Side-chain replacements in a nanobody against acetolactate synthase

The target was acetolactate synthase from Donghicola, possibly a single domain of it.

Target sequence: MSVVRISVFVALFGAATTAAGQEGAPTVPSGLDLSLQEVILENLPDGKVQARYRYLAPDLADAGYDRVAGDFPALCDQYALPELTGQGHDVAHIILSMSDRPVVFGDSDPEAVQFFEAFSVTDATCVWEAF

Starting nanobody, numbered sequentially along the chain: QVQLQESGGGLVQAGGSLRLSCAASGSTVSSHTMGWYRQAPGKEREFVAAINPGGSTKYADSVKGRFTISRDNAKNTVYLQMNSLKPEDTAVYYCAVITLANGRKYYWGQGTQVTVSS

A model of the two together, with the target as the first chain:
Amino acid sequence: MSVVRISVFVALFGAATTAAGQEGAPTVPSGLDLSLQEVILENLPDGKVQARYRYLAPDLADAGYDRVAGDFPALCDQYALPELTGQGHDVAHIILSMSDRPVVFGDSDPEAVQFFEAFSVTDATCVWEAF
Amino acid sequence: QVQLQESGGGLVQAGGSLRLSCAASGSTVSSHTMGWYRQAPGKEREFVAAINPGGSTKYADSVKGRFTISRDNAKNTVYLQMNSLKPEDTAVYYCAVITLANGRKYYWGQGTQVTVSS
Repeated sequence: MSVVRISVFVALFGAATTAAGQEGAPTVPSGLDLSLQEVILENLPDGKVQARYRYLAPDLADAGYDRVAGDFPALCDQYALPELTGQGHDVAHIILSMSDRPVVFGDSDPEAVQFFEAFSVTDATCVWEAF
Repeated sequence: QVQLQESGGGLVQAGGSLRLSCAASGSTVSSHTMGWYRQAPGKEREFVAAINPGGSTKYADSVKGRFTISRDNAKNTVYLQMNSLKPEDTAVYYCAVITLANGRKYYWGQGTQVTVSS
């Protein structure tokens, strides 16, 4: 898995790849305020793509997982998958995360509250990937 | 580090029941998907059941309707109730925690043997 394939703004001063694929404030069933921190794309051996959509949710700790559980499939079906297919990707997996504070990908922050869910793509639909 | 310890395995006659337990210690397992896998001699480890933090569950077709996964967050424990056991259920049963923060990683217990006699 190559986790360094991301939409990149860092250290680019005028040659940046367009960030049109990053979403700002999606509407979700819980009503929780979310903003997209980053999208990380990885090319898989079969030519398909795995994507990580990393969201910030400042109120996540107070909300808890039970409140936001329904947000994950909504984010996948209504925001992540349509965006990726609109960009021409053949999507195999989408991993969604919520964090109450910014965490650099690959780092640990024991004080951050984070939730993750994974989906596989079947018939243009996100299916919860238990394992 | 997450540490997982299975218990409750043993020898049981076909048609009988067992309840497996998986005690977790270490990091915040209550915020992760937990599951059960099994491995019979000479076969690949296969998925049995999973439960996410919100209580949604998934089962392999071969156990659906006979096995029930549940969790007790106060005890940091996941259970597998196995009813109507068949000789084909004979395997070492492994508890797992799945993390997604840096790729998909599995943390495994040591396993508990279940033997179903005909």

Every structure, gain, loss and neutral result here was computed rather than measured.

Round 1 tried L100G/A101V in the binder's CDR3. Both original residues made backbone hydrogen bonds to target R52 and lay against target F116, with L100 also reaching E117 and A118. Relative to the starting design, the pair reduced predicted binding. The variant could not be placed reliably on the target. Glycine probably removed useful hydrophobic surface and loosened the loop, though the valine may have contributed.

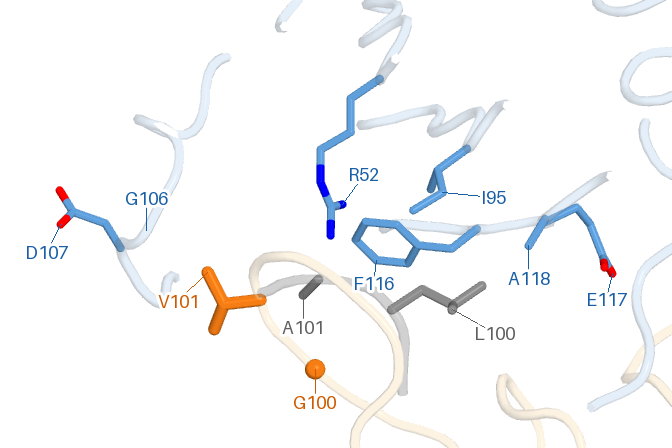
L100G/A101V overlaid on the parent's pose near target R52, F116, E117 and A118, with old side chains gray, new ones orange and target residues blue. Only one of the repeated predictions is pictured each time, with dashes for its possible hydrogen bonds; the description keeps to bonds found in a majority of the models.

Round 2 applied G54S/I98L/L100F to the same parent. Binder G54 grazed target Y65 and D66, I98 touched target F131, and L100 covered the target's F116 to A118 strand. The replacements disfavored binding in the model, and no trustworthy complex emerged. A rigid ring may have fitted poorly where leucine sat, but the three effects could not be separated.

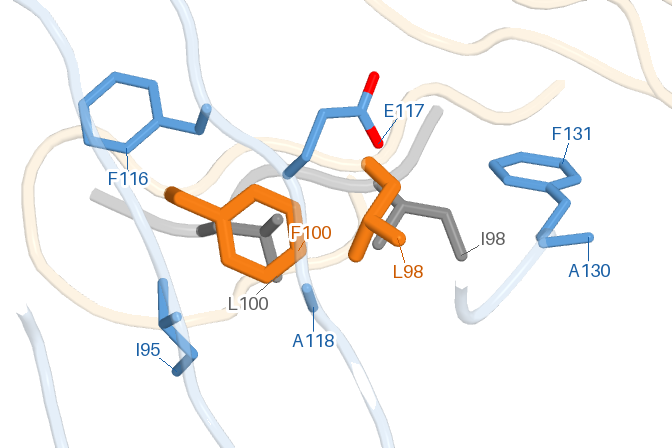
L100F and I98L beside target I95, F116, A118 and F131.

Round 3 assessed R104F/Y106L, where binder R104 had formed a salt bridge with target E129 and Y106 had rested on target F131. The computed verdict was a loss. With the binding geometry left uncertain, it was unclear whether the missing charge pair, the missing tyrosine or the new shapes mattered most.

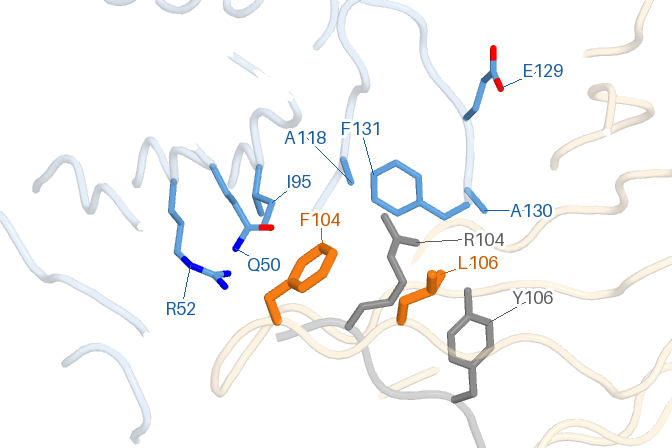
R104F/Y106L with target I95, E129 and F131.

Round 4 introduced I98T/Y106T at two binder positions that touched target F131. The modelled complex was likely no tighter or looser than the parent's, so the parent stayed. T98 still met F131, while T106 had no lasting contact. Binder H32 picked up target F116, L100 reached target I95, and a backbone hydrogen bond to target R52 passed from A101 to G103. These adjustments may have offset the lost ring.

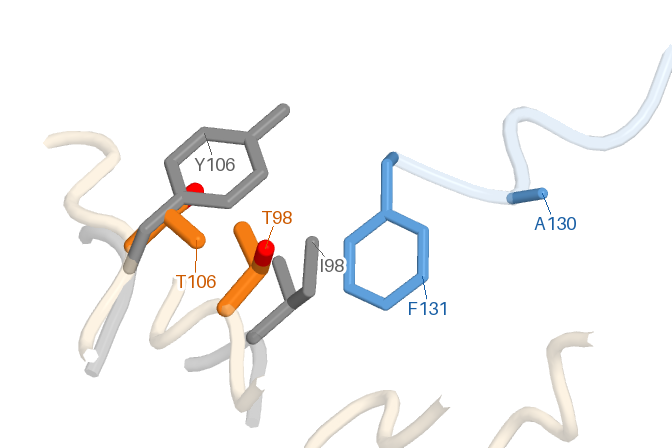
I98T/Y106T next to target A130 and F131.

Round 5 made S31R/R104I. Binder S31, in CDR1, had only brushed target F115, and R104 had paired with target E129. Predicted engagement of the target intensified greatly, and this variant became the parent.

I104 now lay against target F131, whereas R31 found no steady partner. Binder L100 also reached F131, and both Y106 and framework Y37 hydrogen-bonded to its backbone. Binder F47 and I98 gave up their packing there, and A101 lost its bond to target R52. Enclosing this terminal phenylalanine was plausibly worth more than a salt bridge competing with water, although the two replacements were not tested separately.

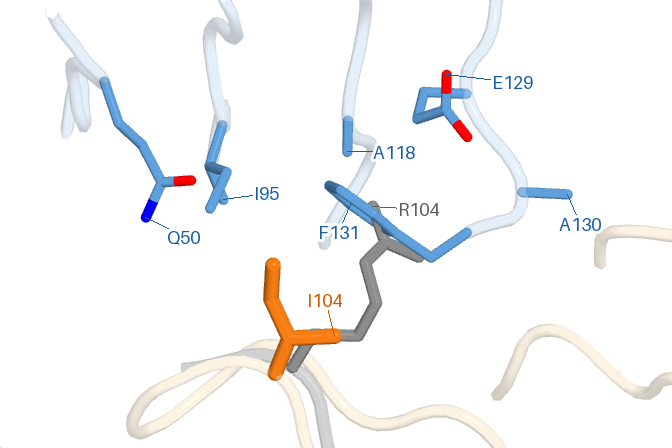
R104I among target I95, E129 and F131.

Round 6 tested T33S/N52D. Both binder residues leaned on target W128, and N52, in CDR2, hydrogen-bonded to target E117. In silico, the pair lowered affinity sharply, leaving no dependable pose. Aspartate would have put a negative charge beside E117 in place of a hydrogen-bond donor, and serine lacks a methyl group that may have helped cover the tryptophan.

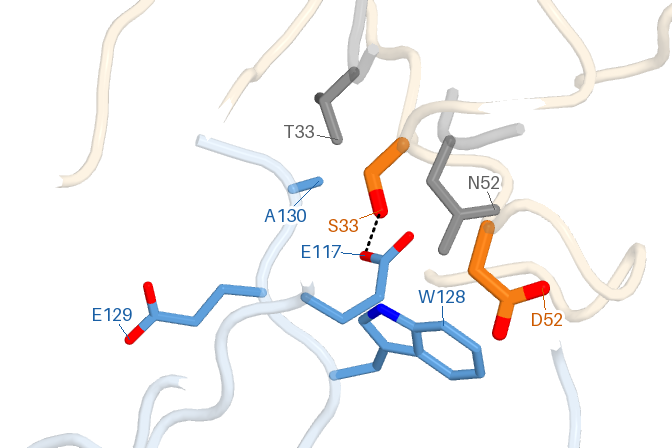
N52D and T33S near target E117 and W128.

Round 7 exchanged isomers with L100I/I104L. Binder L100 had contacted target R52, F116 through A118, and F131, the last shared with I104. The effect on predicted binding was a large reduction, and the model could not settle on a complex. Since size and hydrophobicity hardly changed, the position of the side-chain branch probably mattered at one or both sites.

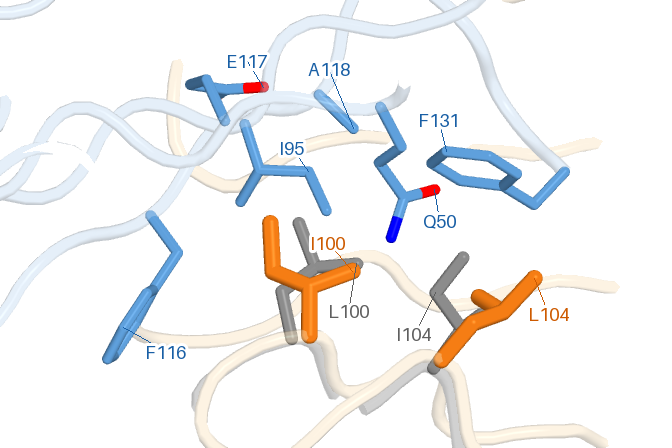
L100I/I104L alongside target I95, F116 and F131.

Round 8 brought A101P/Y106G into CDR3. Binder A101 had touched target F116, while Y106 had both packed against target F131 and hydrogen-bonded to its backbone. This combination strongly disfavored modelled binding and gave no credible placement. Proline restricts a backbone and glycine frees it, so either could have upset the loop, in addition to the loss of the tyrosine's contacts.

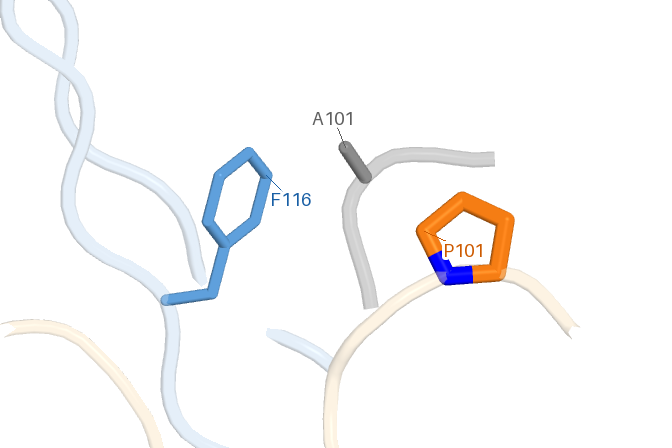
A101P superimposed on the parent's pose beside target F116.

Round 9 evaluated P53F/A101E/Y106H, at binder positions facing target Y65, F116 and F131, respectively. The prediction came back as a gain, and all three were carried forward.

Each new residue kept its predecessor's partner, and H106 preserved the hydrogen bond to the F131 backbone. Binder R31 also settled against target F115, and N52 against target E117. Histidine offers a ring and a hydrogen-bonding group in less space than tyrosine, and phenylalanine is a reasonable neighbor for target Y65, but no single replacement could be credited.

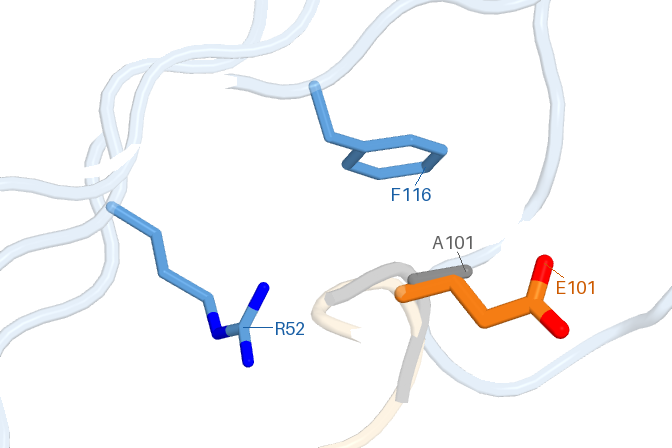
A101E with target R52 and F116.

Round 10 combined S56D/I104L. Binder S56, in CDR2, had skimmed target W128, and I104 had nestled against target I95 and F131. The resulting complex was predicted to be much looser than the parent's. D56 made contact with W128, but L104 only grazed target R52 and F131, and binder H106 stopped packing against F131. A poorer fit around that ring seemed likely, perhaps compounded by pressing a charge against the tryptophan.

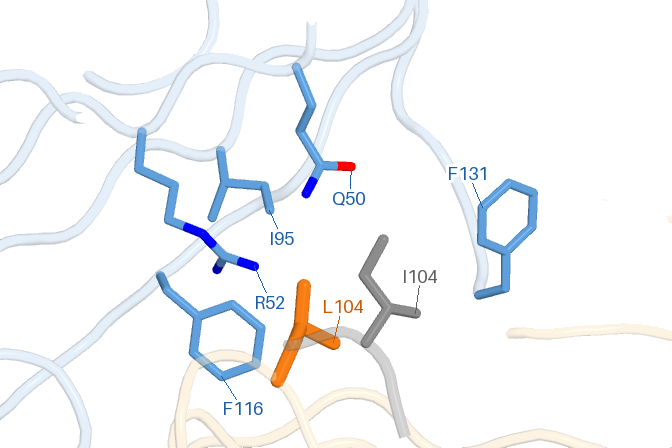
I104L near target R52, I95 and F131.

Round 11 used R31T/F53P/I104L. In the parent, R31 met target F115, F53 met target Y65, and I104 met target I95 and F131. Computed engagement waned. T31 and P53 kept those partners, but the binder shifted, with L104 on target F116 and F131. Binder L100 lost target R52, E117 and A118, and new contacts from binder F47, S56 and I98 apparently did not compensate. Leucine's shape at 104 may have nudged the loop out of register.

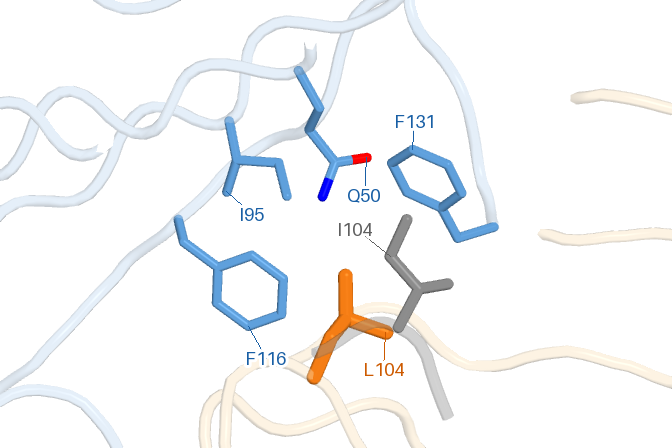
I104L with target I95, F116 and F131.

Round 12 was I98L/G103A. Binder I98 had lightly touched target A130 and F131, and G103 had made a backbone hydrogen bond to target R52. Calculated affinity fell steeply. L98 packed against F131, but binder L100 lost that contact and K58 lost target W128. A103 scarcely reached R52, while binder N102 formed hydrogen bonds to target R52 and G106. The added methyl may have reshaped the turn, or L98 may have displaced L100 from the ring.

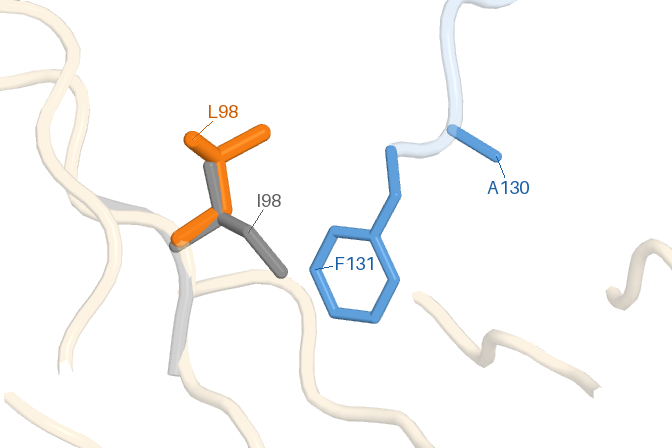
I98L beside target A130 and F131.

Round 13 tried E101L/H106Y, where binder E101 had rested on target F116 and H106 had held target F131. Compared with the parent, the variant reduced expected binding. L101 spread over target G106, D107 and S108 as well as F116, and binder Y106 kept the histidine's interactions, while T33 lost target W128. The contacts did not clearly explain the decline, and the wider footprint brought no net benefit.

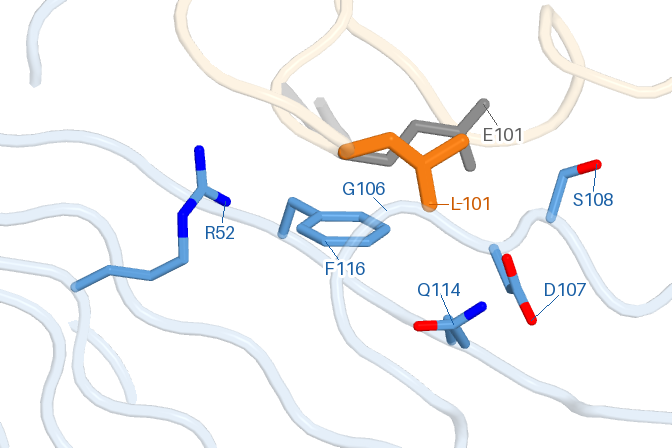
E101L by target G106, D107, S108 and F116.

Round 14 made S56N/L100D. Binder S56 had sat at the edge of target W128, while L100 had contacted target R52, I95, F116 through A118, and F131. These replacements heavily disfavored predicted binding, and no convincing pose remained. The likeliest cause was the cost of burying a carboxylate in a largely hydrophobic patch, with target E117 close enough to add repulsion.

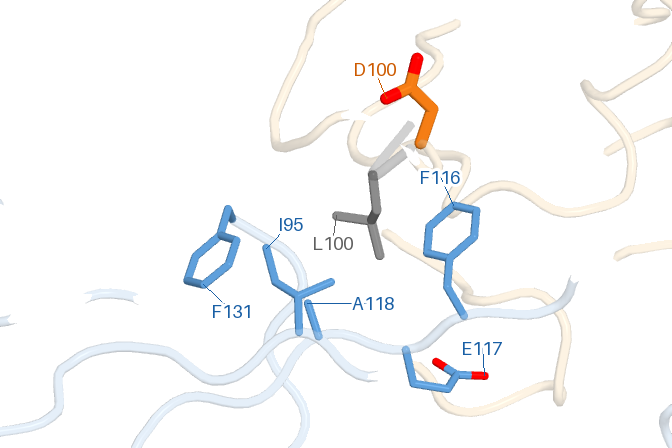
L100D amid target I95, F116, E117, A118 and F131.

Round 15 assessed T28I/R31I/F53P. Binder T28 had no regular partner, R31 lay on target F115, and F53 on target Y65. The model's verdict was a large loss. Neither isoleucine held a contact, P53 still met Y65, and binder S56 gained target W128. Such modest differences did not account for the size of the drop, though two new hydrophobic residues might have altered CDR1.

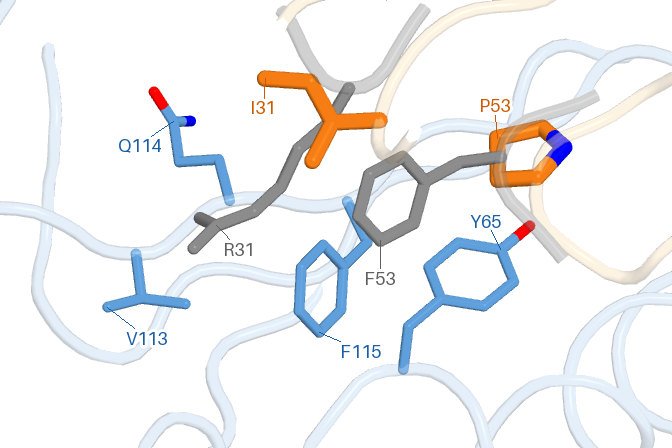
F53P and R31I with target Y65 and F115.

Round 16 restored two starting residues with F53P/I104R. Binder F53 had faced target Y65, and I104 had covered target I95 and F131. The computed complex was likely far looser than the parent's, and its geometry was unreliable. A long, charged side chain probably suited that nonpolar site poorly, consistent with round 5, although the proline could have shared the blame.

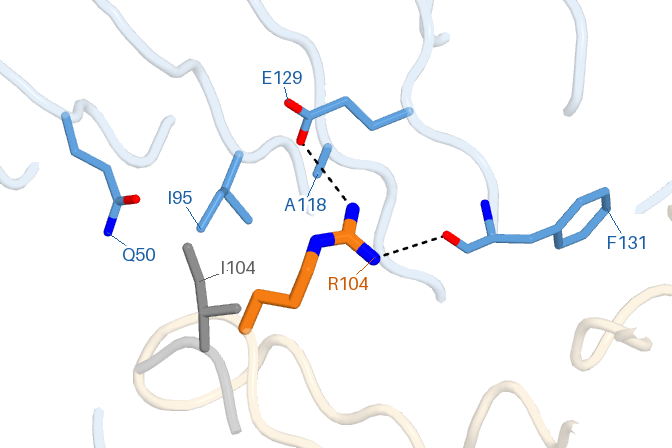
I104R near target I95, E129 and F131.

Round 17 tested R31T/F53P/E101A, at binder residues touching target F115, Y65 and F116, respectively. Predicted engagement persisted about unchanged, and the parent was retained. P53 and A101 kept their partners, T31 had no stable one, binder N52 lost its packing against target E117, and S56 gained target W128.

This tolerance suggested that the replacements at 104 drove the losses in rounds 11 and 16, and the CDR1 isoleucines the loss in round 15. It also hinted that H106 mattered in round 9, although compensating effects could not be excluded.

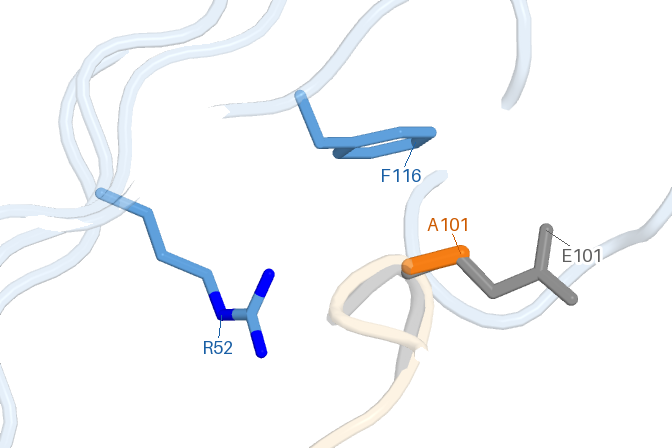
E101A beside target R52 and F116.

Round 18 placed I51V/S56L in CDR2, where both binder residues had made only glancing contact with target W128. In silico, the pair raised affinity, and it was kept. V51 stayed marginal, while L56 settled against the tryptophan. Covering the indole with a nonpolar side chain was the natural explanation, though the valine's share was not isolated.

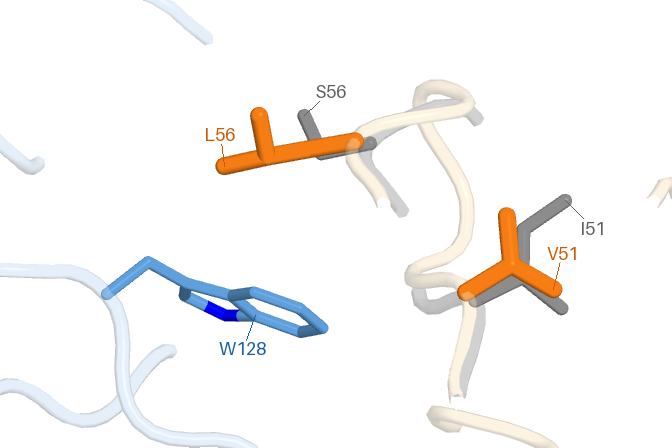
S56L and I51V next to target W128.

The round 18 design was the best overall. It carried S31R/I51V/P53F/S56L/A101E/R104I/Y106H and was predicted to bind far better than the start, with a confidently modelled interface.

Final sequence: QVQLQESGGGLVQAGGSLRLSCAASGSTVSRHTMGWYRQAPGKEREFVAAVNFGGLTKYADSVKGRFTISRDNAKNTVYLQMNSLKPEDTAVYYCAVITLENGIKHYWGQGTQVTVSS

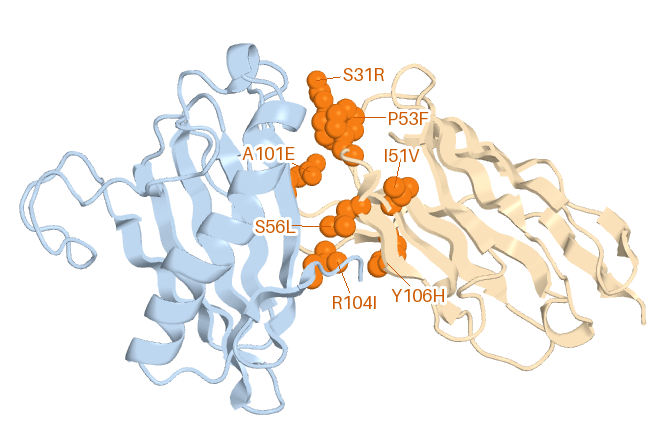
The whole final complex, with the target pale blue, the binder pale orange and side chains that differ from the start as orange spheres.

The predictions favored a binder that closely fitted the target's hydrophobic patch of I95, F116, A118 and F131. That meant leucine at binder position 100, with its backbone bonded to target R52, and isoleucine at 104. They also favored hydrogen bonds to the backbone of target F131, supplied by binder Y37 and a polar ring at 106, probably best as histidine.

At a second site, around target W128, the favored arrangement was binder T33, a nonpolar residue such as leucine at 56, a neutral amide at 52 to hydrogen-bond with target E117, and K58 to pair with target E129. Binder positions 31, 53 and 101 appeared more forgiving, accepting threonine, proline and alanine together.

The predictions argued against replacing binder L100, putting leucine or arginine at 104, placing an acid at 52, and adding or removing glycine or adding proline in CDR3. Each warning came from combined replacements, but together they suggested that exact shape around target F131 counted for more than simply adding hydrophobic surface.